Interviewer: How does an antibody grip a helical surface crowded with lysine and arginine, whose side chains are charged at the tip but greasy along the stem? That is the problem posed by this bacterial polymerase nucleotidyl transferase domain-containing protein.

The target sequence is: MDRKKIDRIIKIYLKDLSKKIKVDKAILFGSAVSGRVSSDSDIDLLILSAAFTKMSSSERFDLLYSSRQSDETQMTPMDIFGLTLQEFGQASSLTIAGEIKETGREVYFS

The starting antibody Fv is: VH: QVQLVQSGAEVKKPGASVKVSCKAFGYTFTNHDIHWVRQAPGQGLEWVGWIDPKNGVTNYAQKFQGRVTMTRDTSISTAYMELSRLRSDDTAVYYCARELVYLDALDIWGQGTMVTVSS VL: DIQMTQSPSSVSASVGDRVTIACRASESFLNYANWYQQRPGKAPQLLIYADDDLASGVPSRFSGSGSGTDFTLTINSLQPEDFATYYCQQGNVIRFTFGGGTKLEIK

A model of the two together, with the target as the first chain:
């Protein structure tokens, strides 16, 4: 999957999500950032939102995955995670969030 | 024929409100966001906001926050934009436009509605 | 918010000329640009979307390109009907921004 197509799918996803919650930031990570994009690459997104303060991990998962409302986002393999800005800021460098802080590419902020 | 047809020209005094309508023909109204864009005489295009006709969710440019309200009536495939507390610098042609699905592009435009605000 | 800086603000050219109009976005996020043509007294019309895709019915003398924050519209072999104002536009997912416009005058 080329870079222009990845960016389009992320835009579609973020617009649909933004109709449900306020998105503070979105960070692309994983294989799409490393430059090893292929036809079977996943899109890995971290969504930062204050709205997650009142949500459990299960509620965040359900919201994030149900926001794939187009054919493009439903047919594309996506890994989607949600944290508050506070949770992200406090994450250990030894966690996946710590890795994202070091290698992630910010693709949206409000 | 896919088209957007807007209500007629309006003349208003400062402090009044105006409500412009935009009726959709030839496509499924609820499948496309409707944007509003204005153009003051001799000036460029200025984005006002959008509405999702399916659920009524809106987003407004910061400049218009608190003065603009966008609504729709899905039973008659019509979007509305209301602008309150009008002032002379709100004099403009107001366009509605359909967003091309998931491309951030406005592929069908209404004919425009001239709103004149003068004392 | 993304700002779109469009240049030149006006250009005067002859039929048959090649004209290039530039747009620059203030941010390099999920970027591509759309272009609109507005003839005097008419509503704008979509000309190019997603940097380089022609809208239906648009002649092949129009082309677009984009890289990072820099986007261009090119008209090869300018025709009399191309006398118009051209706008670039970008959406940053939620908000839309238009460039200031370029008025194309035919000598």
């Amino acid at each position: 999957m080329d870079r222009k197509k990845i960016d389009r799918i992320i835009k579609i996803y973020l617009k649909d999500l933004s109709k449900k919650i306020k998105v503070d930031k979105a960070i692309l990570f994983g294989s799409a950032v490393s430059g090893r994009v292929s036809s079977d690459s996943d899109i890995d997104l971290l969504i930062l939102s204050a709205a997650f303060t009142k949500m459990s991990s299960s509620e965040r998962f359900d919201l994030l995955y149900s926001s794939r409302q187009s054919d493009e986002t439903q047919m594309t393999p996506m890994d989607i995670f949600g944290l508050t800005l506070q949770e992200f800021g406090q994450a250990s460098s030894l966690t996946i969030a710590g890795e994202i802080k070091e290698t992630g590419r910010e693709v949206y902020f409000s | 024929q896919v088209q957007l047809v807007q209500s007629g020209a309006e003349v208003k005094k400062p402090g009044a409100s105006v409500k412009v309508s935009c009726k959709a023909f030839g496509y499924t109204f609820t499948n496309h966001d409707i944007h509003w864009v204005r153009q003051a005489p001799g000036q460029g295009l200025e984005w006002v906001g959008w509405i999702d006709p399916k659920n009524g969710v809106t987003n407004y440019a910061q400049k218009f926050q608190g003065r603009v309200t966008m609504t729709r009536d899905t039973s008659i495939s019509t979007a509305y934009m209301e602008l309150s507390r009008l002032r002379s610098d709100d004099t403009a042609v107001y366009y509605c436009a359909r967003e091309l699905v998931y491309l951030d592009a406005l592929d069908i435009w209404g004919q425009g509605t001239m709103v004149t605000v003068s004392s | 918010d993304i700002q779109m800086t469009q240049s030149p603000s006006s250009v005067s050219a002859s039929v048959g000329d090649r004209v290039t109009i530039a747009c620059r976005a203030s941010e390099s996020f999920l970027n591509y640009a759309n272009w609109y043509q507005q003839r005097p007294g008419k509503a704008p019309q979509l000309l190019i979307y997603a940097d380089d895709d022609l809208a239906s019915g648009v002649p092949s003398r129009f082309s677009g390109s984009g890289s990072g924050t820099d986007f261009t519209l090119t008209i090869n072999s300018l025709q009399p009907e191309d006398f118009a104002t051209y706008y670039c536009q970008q959406g940053n997912v939620i908000r839309f921004t238009f460039g200031g416009g370029t008025k194309l005058e035919i000598k």

Designer: It begins with acidic residues facing target K4, K11, K15 and K19, and hydrophobic ones reaching toward the strand at target V107 to F109. Numbering runs sequentially along each chain. All contacts and binding effects are estimated from modeled structures, and none has been checked experimentally.

Interviewer: Light-chain Y32 rests against target K11. True or false: Y32F would favor binding.

Designer: True, as predicted, and it becomes the running best. The ring now lies across target K4, D7, R8 and K11. Losing the hydroxyl probably lets it settle among their stems.

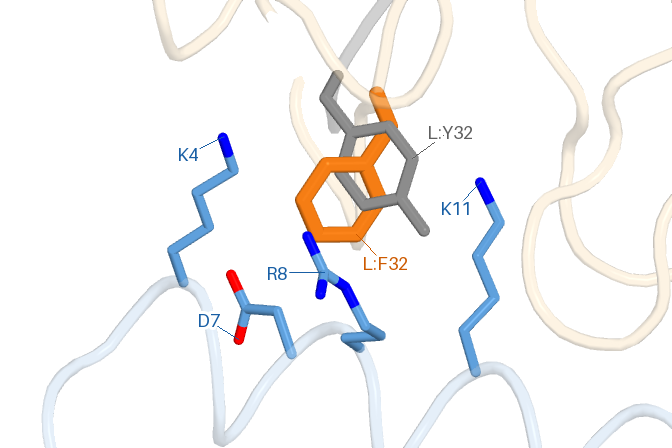
Light-chain Y32F, with the old side chain gray, the new one orange, and target K4, D7, R8 and K11 blue. Dashes in these pictures mark polar contacts in a single prediction; the text follows the consensus of the predictions, so the two can differ.

Interviewer: Light-chain F29 touches target V107 and F109, and light-chain V93 touches target L14, K15 and Y108. Is F29L with V93M an upgrade or a downgrade?

Designer: A predicted downgrade. Leucine keeps the same partners, while methionine leaves target L14 and Y108 to lie along K11 and K15. That hydrophobic loss may be the cost.

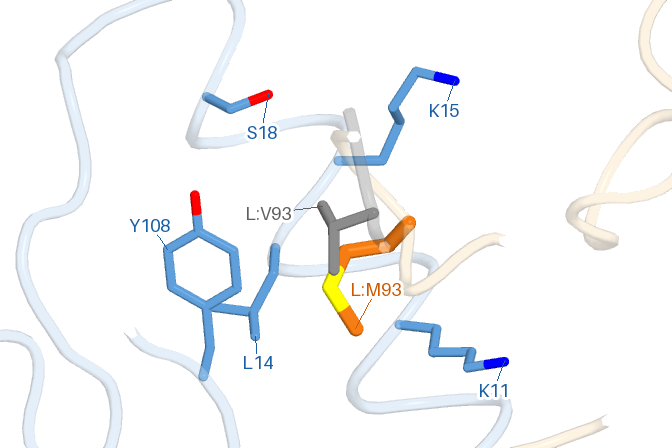
Light-chain V93M beside target K11, L14, K15 and Y108.

Interviewer: Heavy-chain L103 leans on target R8, which light-chain D53 only grazes. Characterise the outcome of L103D with D53V.

Designer: Improved binding in the model, and both carry forward. The new aspartate forms a salt bridge with target R8, while the valine has no lasting contact. Light-chain N31 and D51 also engage target K4. Charge pairing seems a likely reason, though this round cannot separate the mutations.

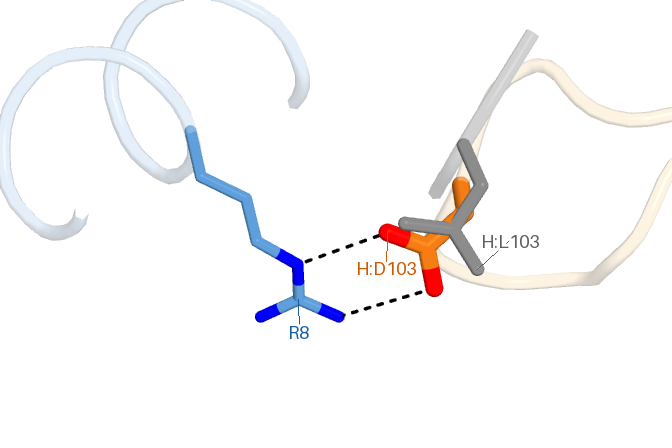
Heavy-chain L103D beside target R8.

Interviewer: In this running best, light-chain F29 contacts target V107. True or false: F29L alone would favor binding.

Designer: False; predicted binding is about the same, so phenylalanine stays. Leucine covers target V107 and F109, apparently well enough, although light-chain L30 and N31 lose backbone hydrogen bonds. This points to light-chain V93M as the earlier liability.

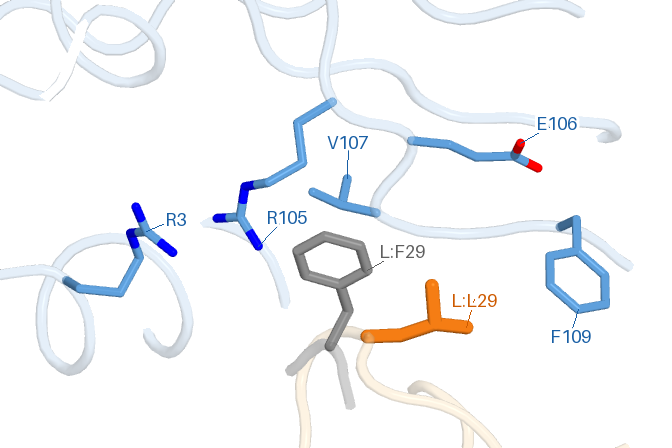
Light-chain F29L near target E106, V107 and F109.

Interviewer: Heavy-chain D104, in CDR-H3, forms a salt bridge with target K11. Is D104Q an upgrade or a downgrade?

Designer: A downgrade, by prediction. Neutral glutamine only brushes target K11 and K15, and light-chain G91 loses its backbone hydrogen bond to target K11. That lysine seems to want a negative partner here.

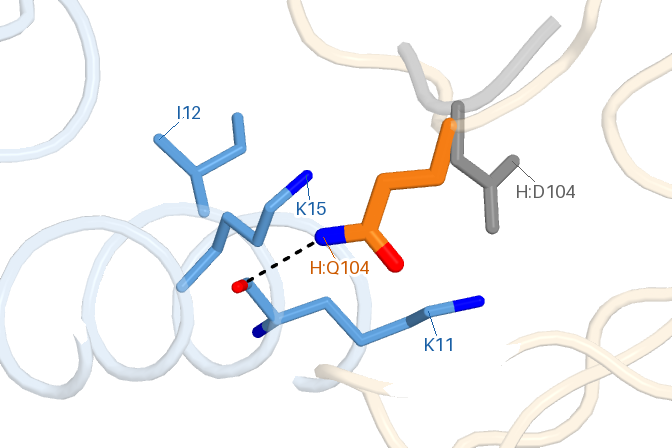
Heavy-chain D104Q with target K11, I12 and K15.

Interviewer: Heavy-chain W50, in CDR-H2, lies against target K15 and K19. Characterise the outcome of W50R.

Designer: Essentially unchanged binding is predicted, so tryptophan stays. Arginine puts a like charge near target K19, and heavy-chain D33 loses its salt bridge to target K15. A new hydrogen bond from heavy-chain Y102 to target D16 may partly compensate.

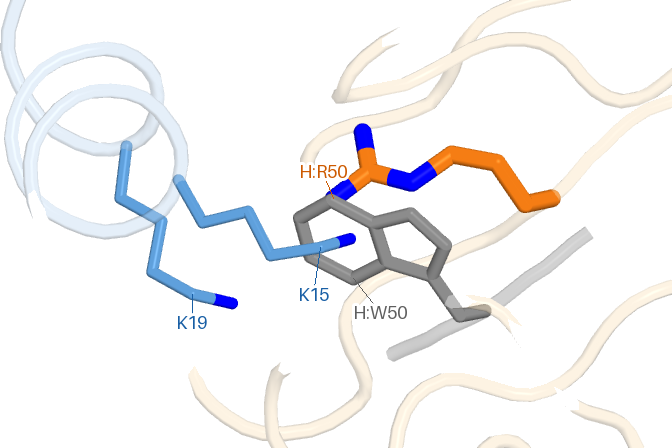
Heavy-chain W50R beside target K15 and K19.

Interviewer: Light-chain D51 pairs with target K4, and light-chain V93 sits against target L14, K15 and Y108. True or false: D51E with V93W would favor binding.

Designer: False; it is expected to disfavor binding strongly. Glutamate scarcely meets target K4, and tryptophan contacts K11 and K15 but abandons L14 and Y108. Both may be too large for their places, though their shares of the loss are unknown.

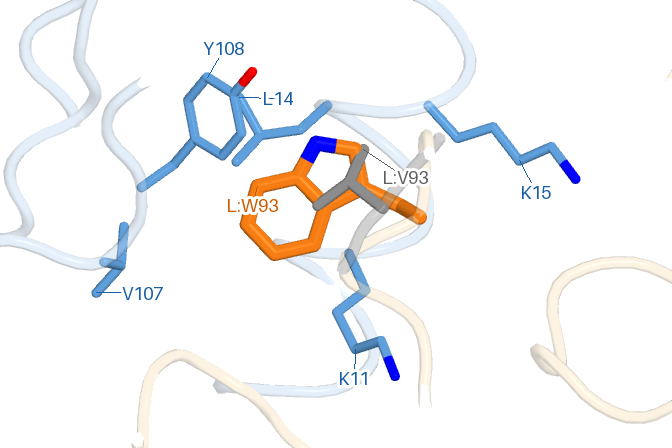
Light-chain V93W with target K11, L14, K15 and Y108.

Interviewer: Heavy-chain Y102 touches target S70, in a loop. Is Y102W an upgrade or a downgrade?

Designer: A computed downgrade. Tryptophan spreads over target I12, S70, D71 and E72, so the contacts offer no clear explanation. Touching more surface does not guarantee a better fit.

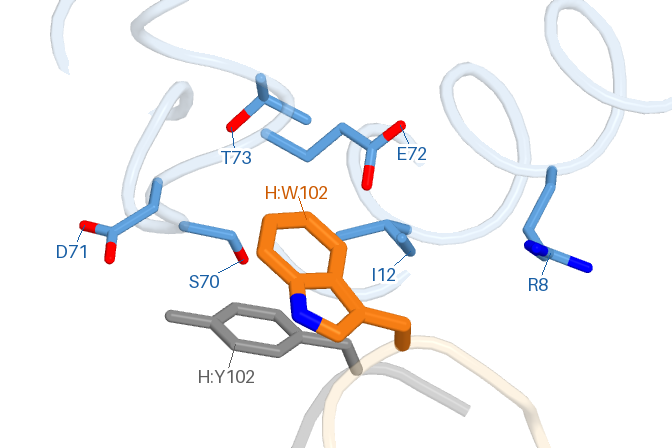
Heavy-chain Y102W near target I12, S70, D71 and E72.

Interviewer: Light-chain L30 nestles against target D7 and I10, with a backbone hydrogen bond to K11. Heavy-chain W50 covers target K15 and K19. Characterise the outcome of L30Y with W50Y.

Designer: Impaired binding, in the model. Heavy-chain Y50 keeps only target K15, while light-chain Y30 merely skims target K11, V107 and Y108. The light-chain G91 hydrogen bond also goes. Poorer packing at either position could be responsible.

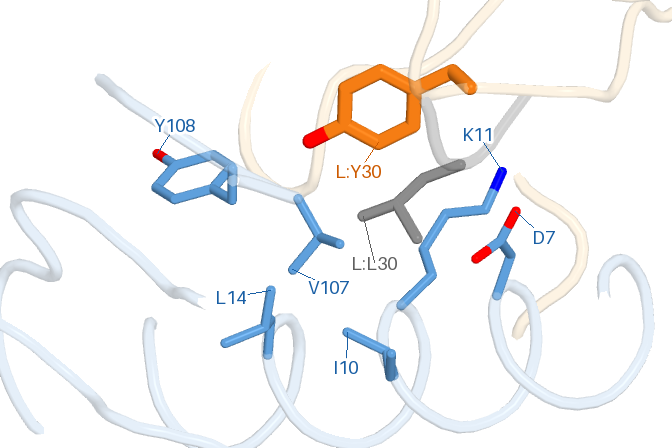
Light-chain L30Y with target D7, I10, K11, V107 and Y108.

Interviewer: Light-chain F32 now rests on target K4, D7 and R8. True or false: the reversal F32Y would favor binding.

Designer: False; predicted binding weakens. Tyrosine contacts target K4 and K11 and hydrogen bonds to the K4 backbone, but leaves D7 and R8. The bond apparently does not make up for the changed fit.

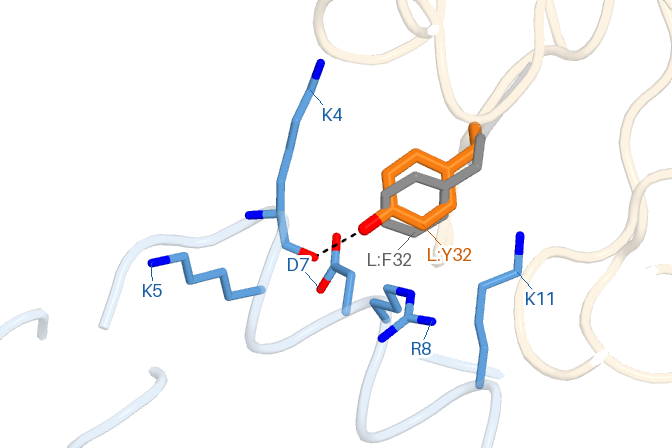
Light-chain F32Y beside target K4, D7, R8 and K11.

Interviewer: Return to light-chain L30, against target D7 and I10. Is L30Y alone an upgrade or a downgrade?

Designer: A large predicted downgrade. The ring lies on target K11 instead, and light-chain G91 again loses its hydrogen bond. Tyrosine is probably too bulky for leucine's niche. The contacts do not explain why the loss is milder alongside heavy-chain W50Y.

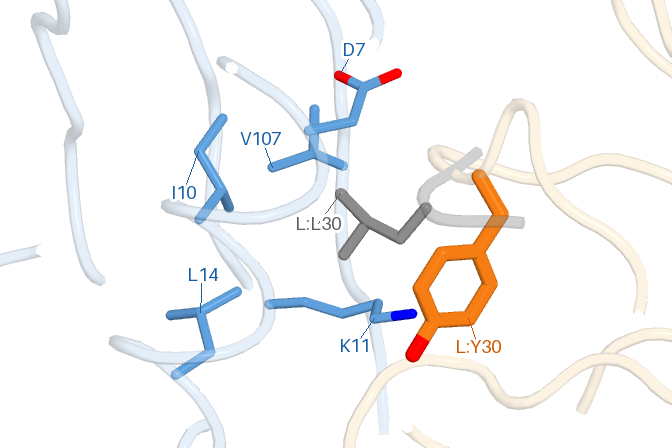
Light-chain L30Y near target D7, I10, K11, L14 and V107.

Interviewer: Light-chain F32 spans target K4, D7 and R8, a mostly basic stretch. Characterise the outcome of F32D.

Designer: Impaired binding is expected. Aspartate gains a salt bridge to target K11 but gives up the ring's packing, and light-chain V93 parts from target Y108. Nonpolar coverage seems to matter more than charge here.

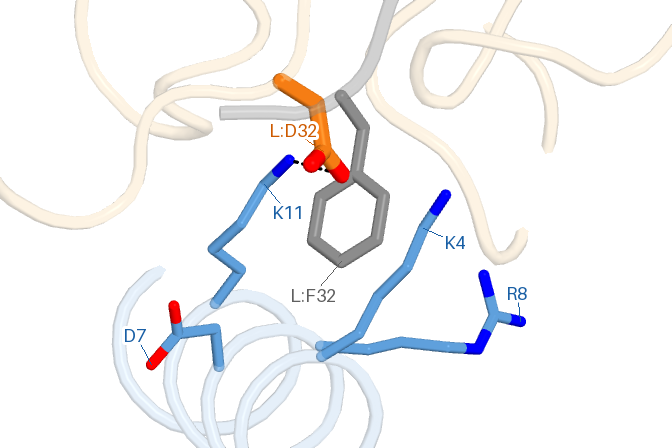
Light-chain F32D with target K4, D7, R8 and K11.

Interviewer: Heavy-chain D103 pairs with target R8. True or false: D103L would favor binding.

Designer: False; the prediction is weaker binding. Leucine only grazes target R8. Since light-chain V53 is still present, this isolates the aspartate's contribution and supports the salt bridge as a reason for the earlier gain.

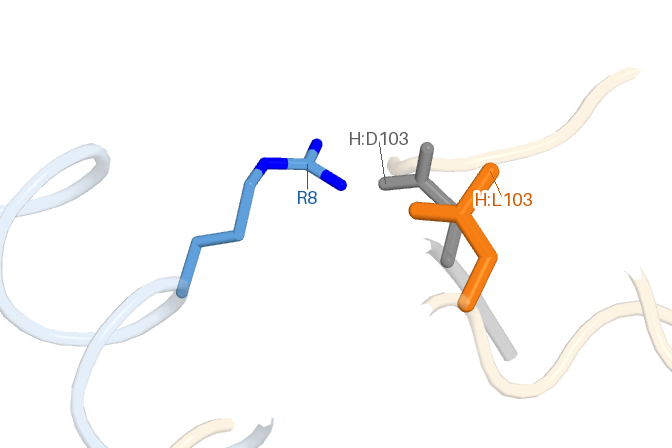
Heavy-chain D103L beside target R8.

Interviewer: Light-chain F29 touches target V107, and light-chain F32 touches target K4, D7 and R8. Is F29W with F32Y an upgrade or a downgrade?

Designer: A modeled downgrade. Tryptophan adds target F109, while tyrosine hydrogen bonds to target D7 but leaves R8. Target K4 switches acidic partners, and the light-chain G91 bond is lost. F32Y is unfavorable alone, so the effect of F29W remains unclear.

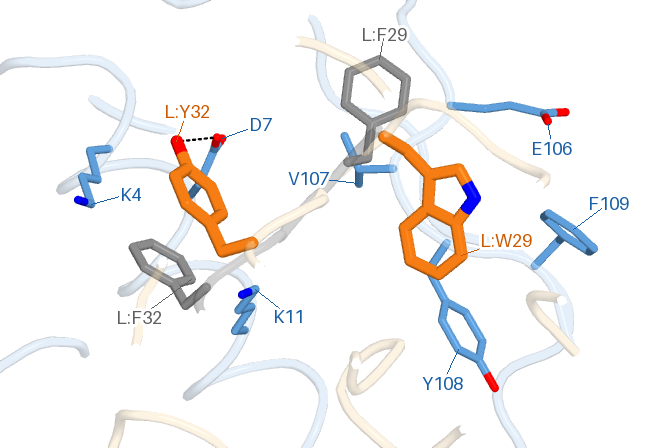
Light-chain F29W and F32Y near target K4, D7, K11, V107 and F109.

Interviewer: Heavy-chain D103 holds target R8, and light-chain L30 meets target D7 and I10. Characterise the outcome of D103S with L30I.

Designer: Impaired binding, as computed. Serine makes no stable contact, whereas isoleucine fits against target D7, I10, K11 and V107. The missing salt bridge is the likelier cause, but neither mutation appears alone.

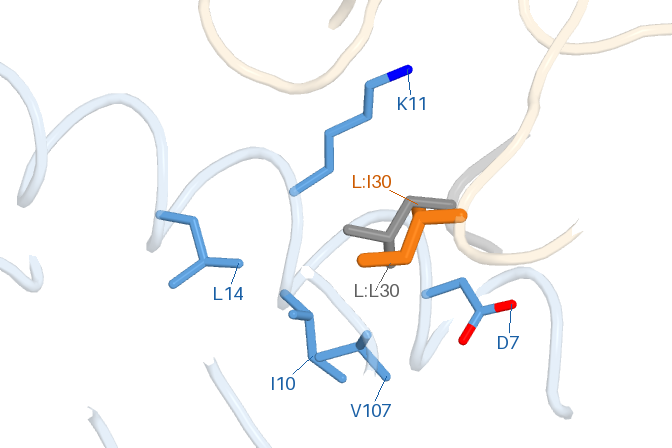
Light-chain L30I with target D7, I10, K11 and V107.

Interviewer: Light-chain I94, in CDR-L3, brushes target S18 and Y108. True or false: I94R would favor binding.

Designer: False; it is predicted to disfavor binding. Arginine settles against target S18, which does not explain the loss. Extra positive charge may be unwelcome beside this basic helix, though heavy-chain position 50 tolerates it.

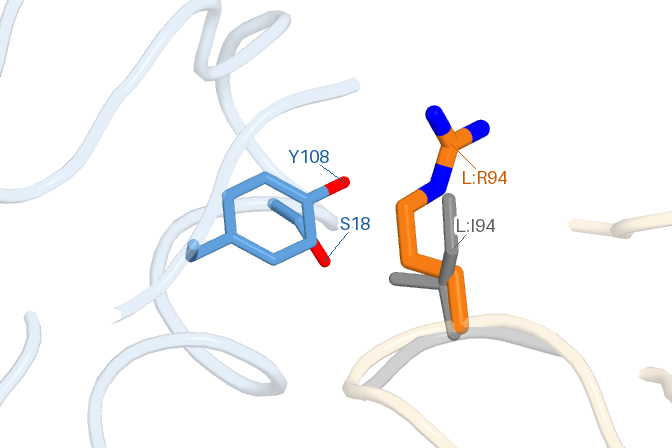
Light-chain I94R beside target S18 and Y108.

Interviewer: Light-chain N92 just reaches target Y108, and light-chain F32 covers target K4, D7 and R8. Is N92D with F32Y an upgrade or a downgrade?

Designer: An expected downgrade. The aspartate still only skims target Y108 and finds no salt bridge, while tyrosine lies on target R8 and K11. The added acid evidently fails to offset the cost of F32Y.

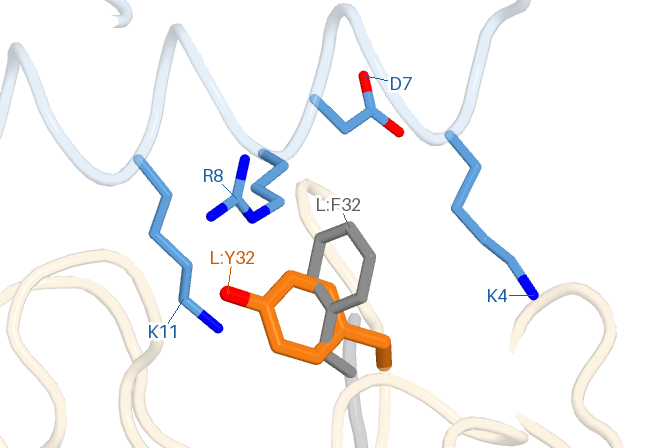
Light-chain F32Y near target K4, D7, R8 and K11.

Interviewer: Heavy-chain L106, in CDR-H3, has no persistent contact with the target. Characterise the outcome of L106F.

Designer: Improved binding is predicted, making this the running best. Phenylalanine has no persistent target contact either, so the interface does not explain the gain. It might brace the loop from within the antibody, but that is conjecture.

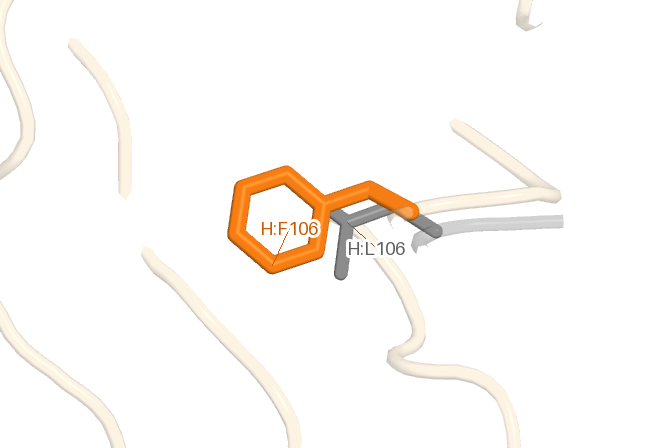
Heavy-chain L106F, with no target residue close enough to be drawn.

Interviewer: Which design ranks best overall?

Designer: The one carrying heavy-chain L103D and L106F with light-chain Y32F and D53V. Its predicted binding is far better than that of the start, and its interface is modeled with confidence.

Its sequence is: VH: QVQLVQSGAEVKKPGASVKVSCKAFGYTFTNHDIHWVRQAPGQGLEWVGWIDPKNGVTNYAQKFQGRVTMTRDTSISTAYMELSRLRSDDTAVYYCARELVYDDAFDIWGQGTMVTVSS VL: DIQMTQSPSSVSASVGDRVTIACRASESFLNFANWYQQRPGKAPQLLIYADDVLASGVPSRFSGSGSGTDFTLTINSLQPEDFATYYCQQGNVIRFTFGGGTKLEIK

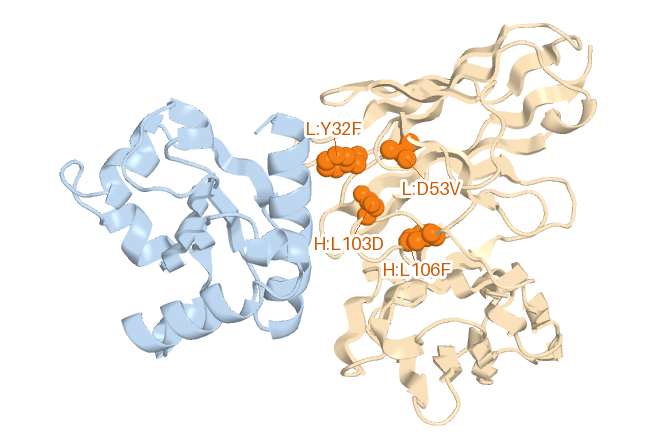
The whole final complex, with the target pale blue, the binder pale orange, and side chains that differ from the start as orange spheres.

Interviewer: What does this target want from a binder?

Designer: The predictions favor acids placed at the charged tips of its helix. The clearest cases are heavy-chain D103 against target R8 and heavy-chain D104 against target K11. Light-chain D51 meets target K4, and heavy-chain D33, D52 and E99 serve target K15 and K19, though their individual worth is less certain.

Between those charges, the models favor nonpolar side chains of the proper size. That means phenylalanine at light-chain 32 across target K4, D7 and R8, leucine at light-chain 30 beside target I10, and probably a compact valine at light-chain 93 against target L14 and Y108. Away from the contacts, they prefer phenylalanine at heavy-chain 106. Light-chain 29 and heavy-chain 50 allow some latitude.

The predictions argue against removing the acids at heavy-chain 103 and 104, making light-chain 32 polar, or placing arginine at light-chain 94. They also discourage extra bulk at light-chain 30, heavy-chain 102 and probably light-chain 93. Even on so basic a surface, an acid is not favored where it displaces a well-seated ring.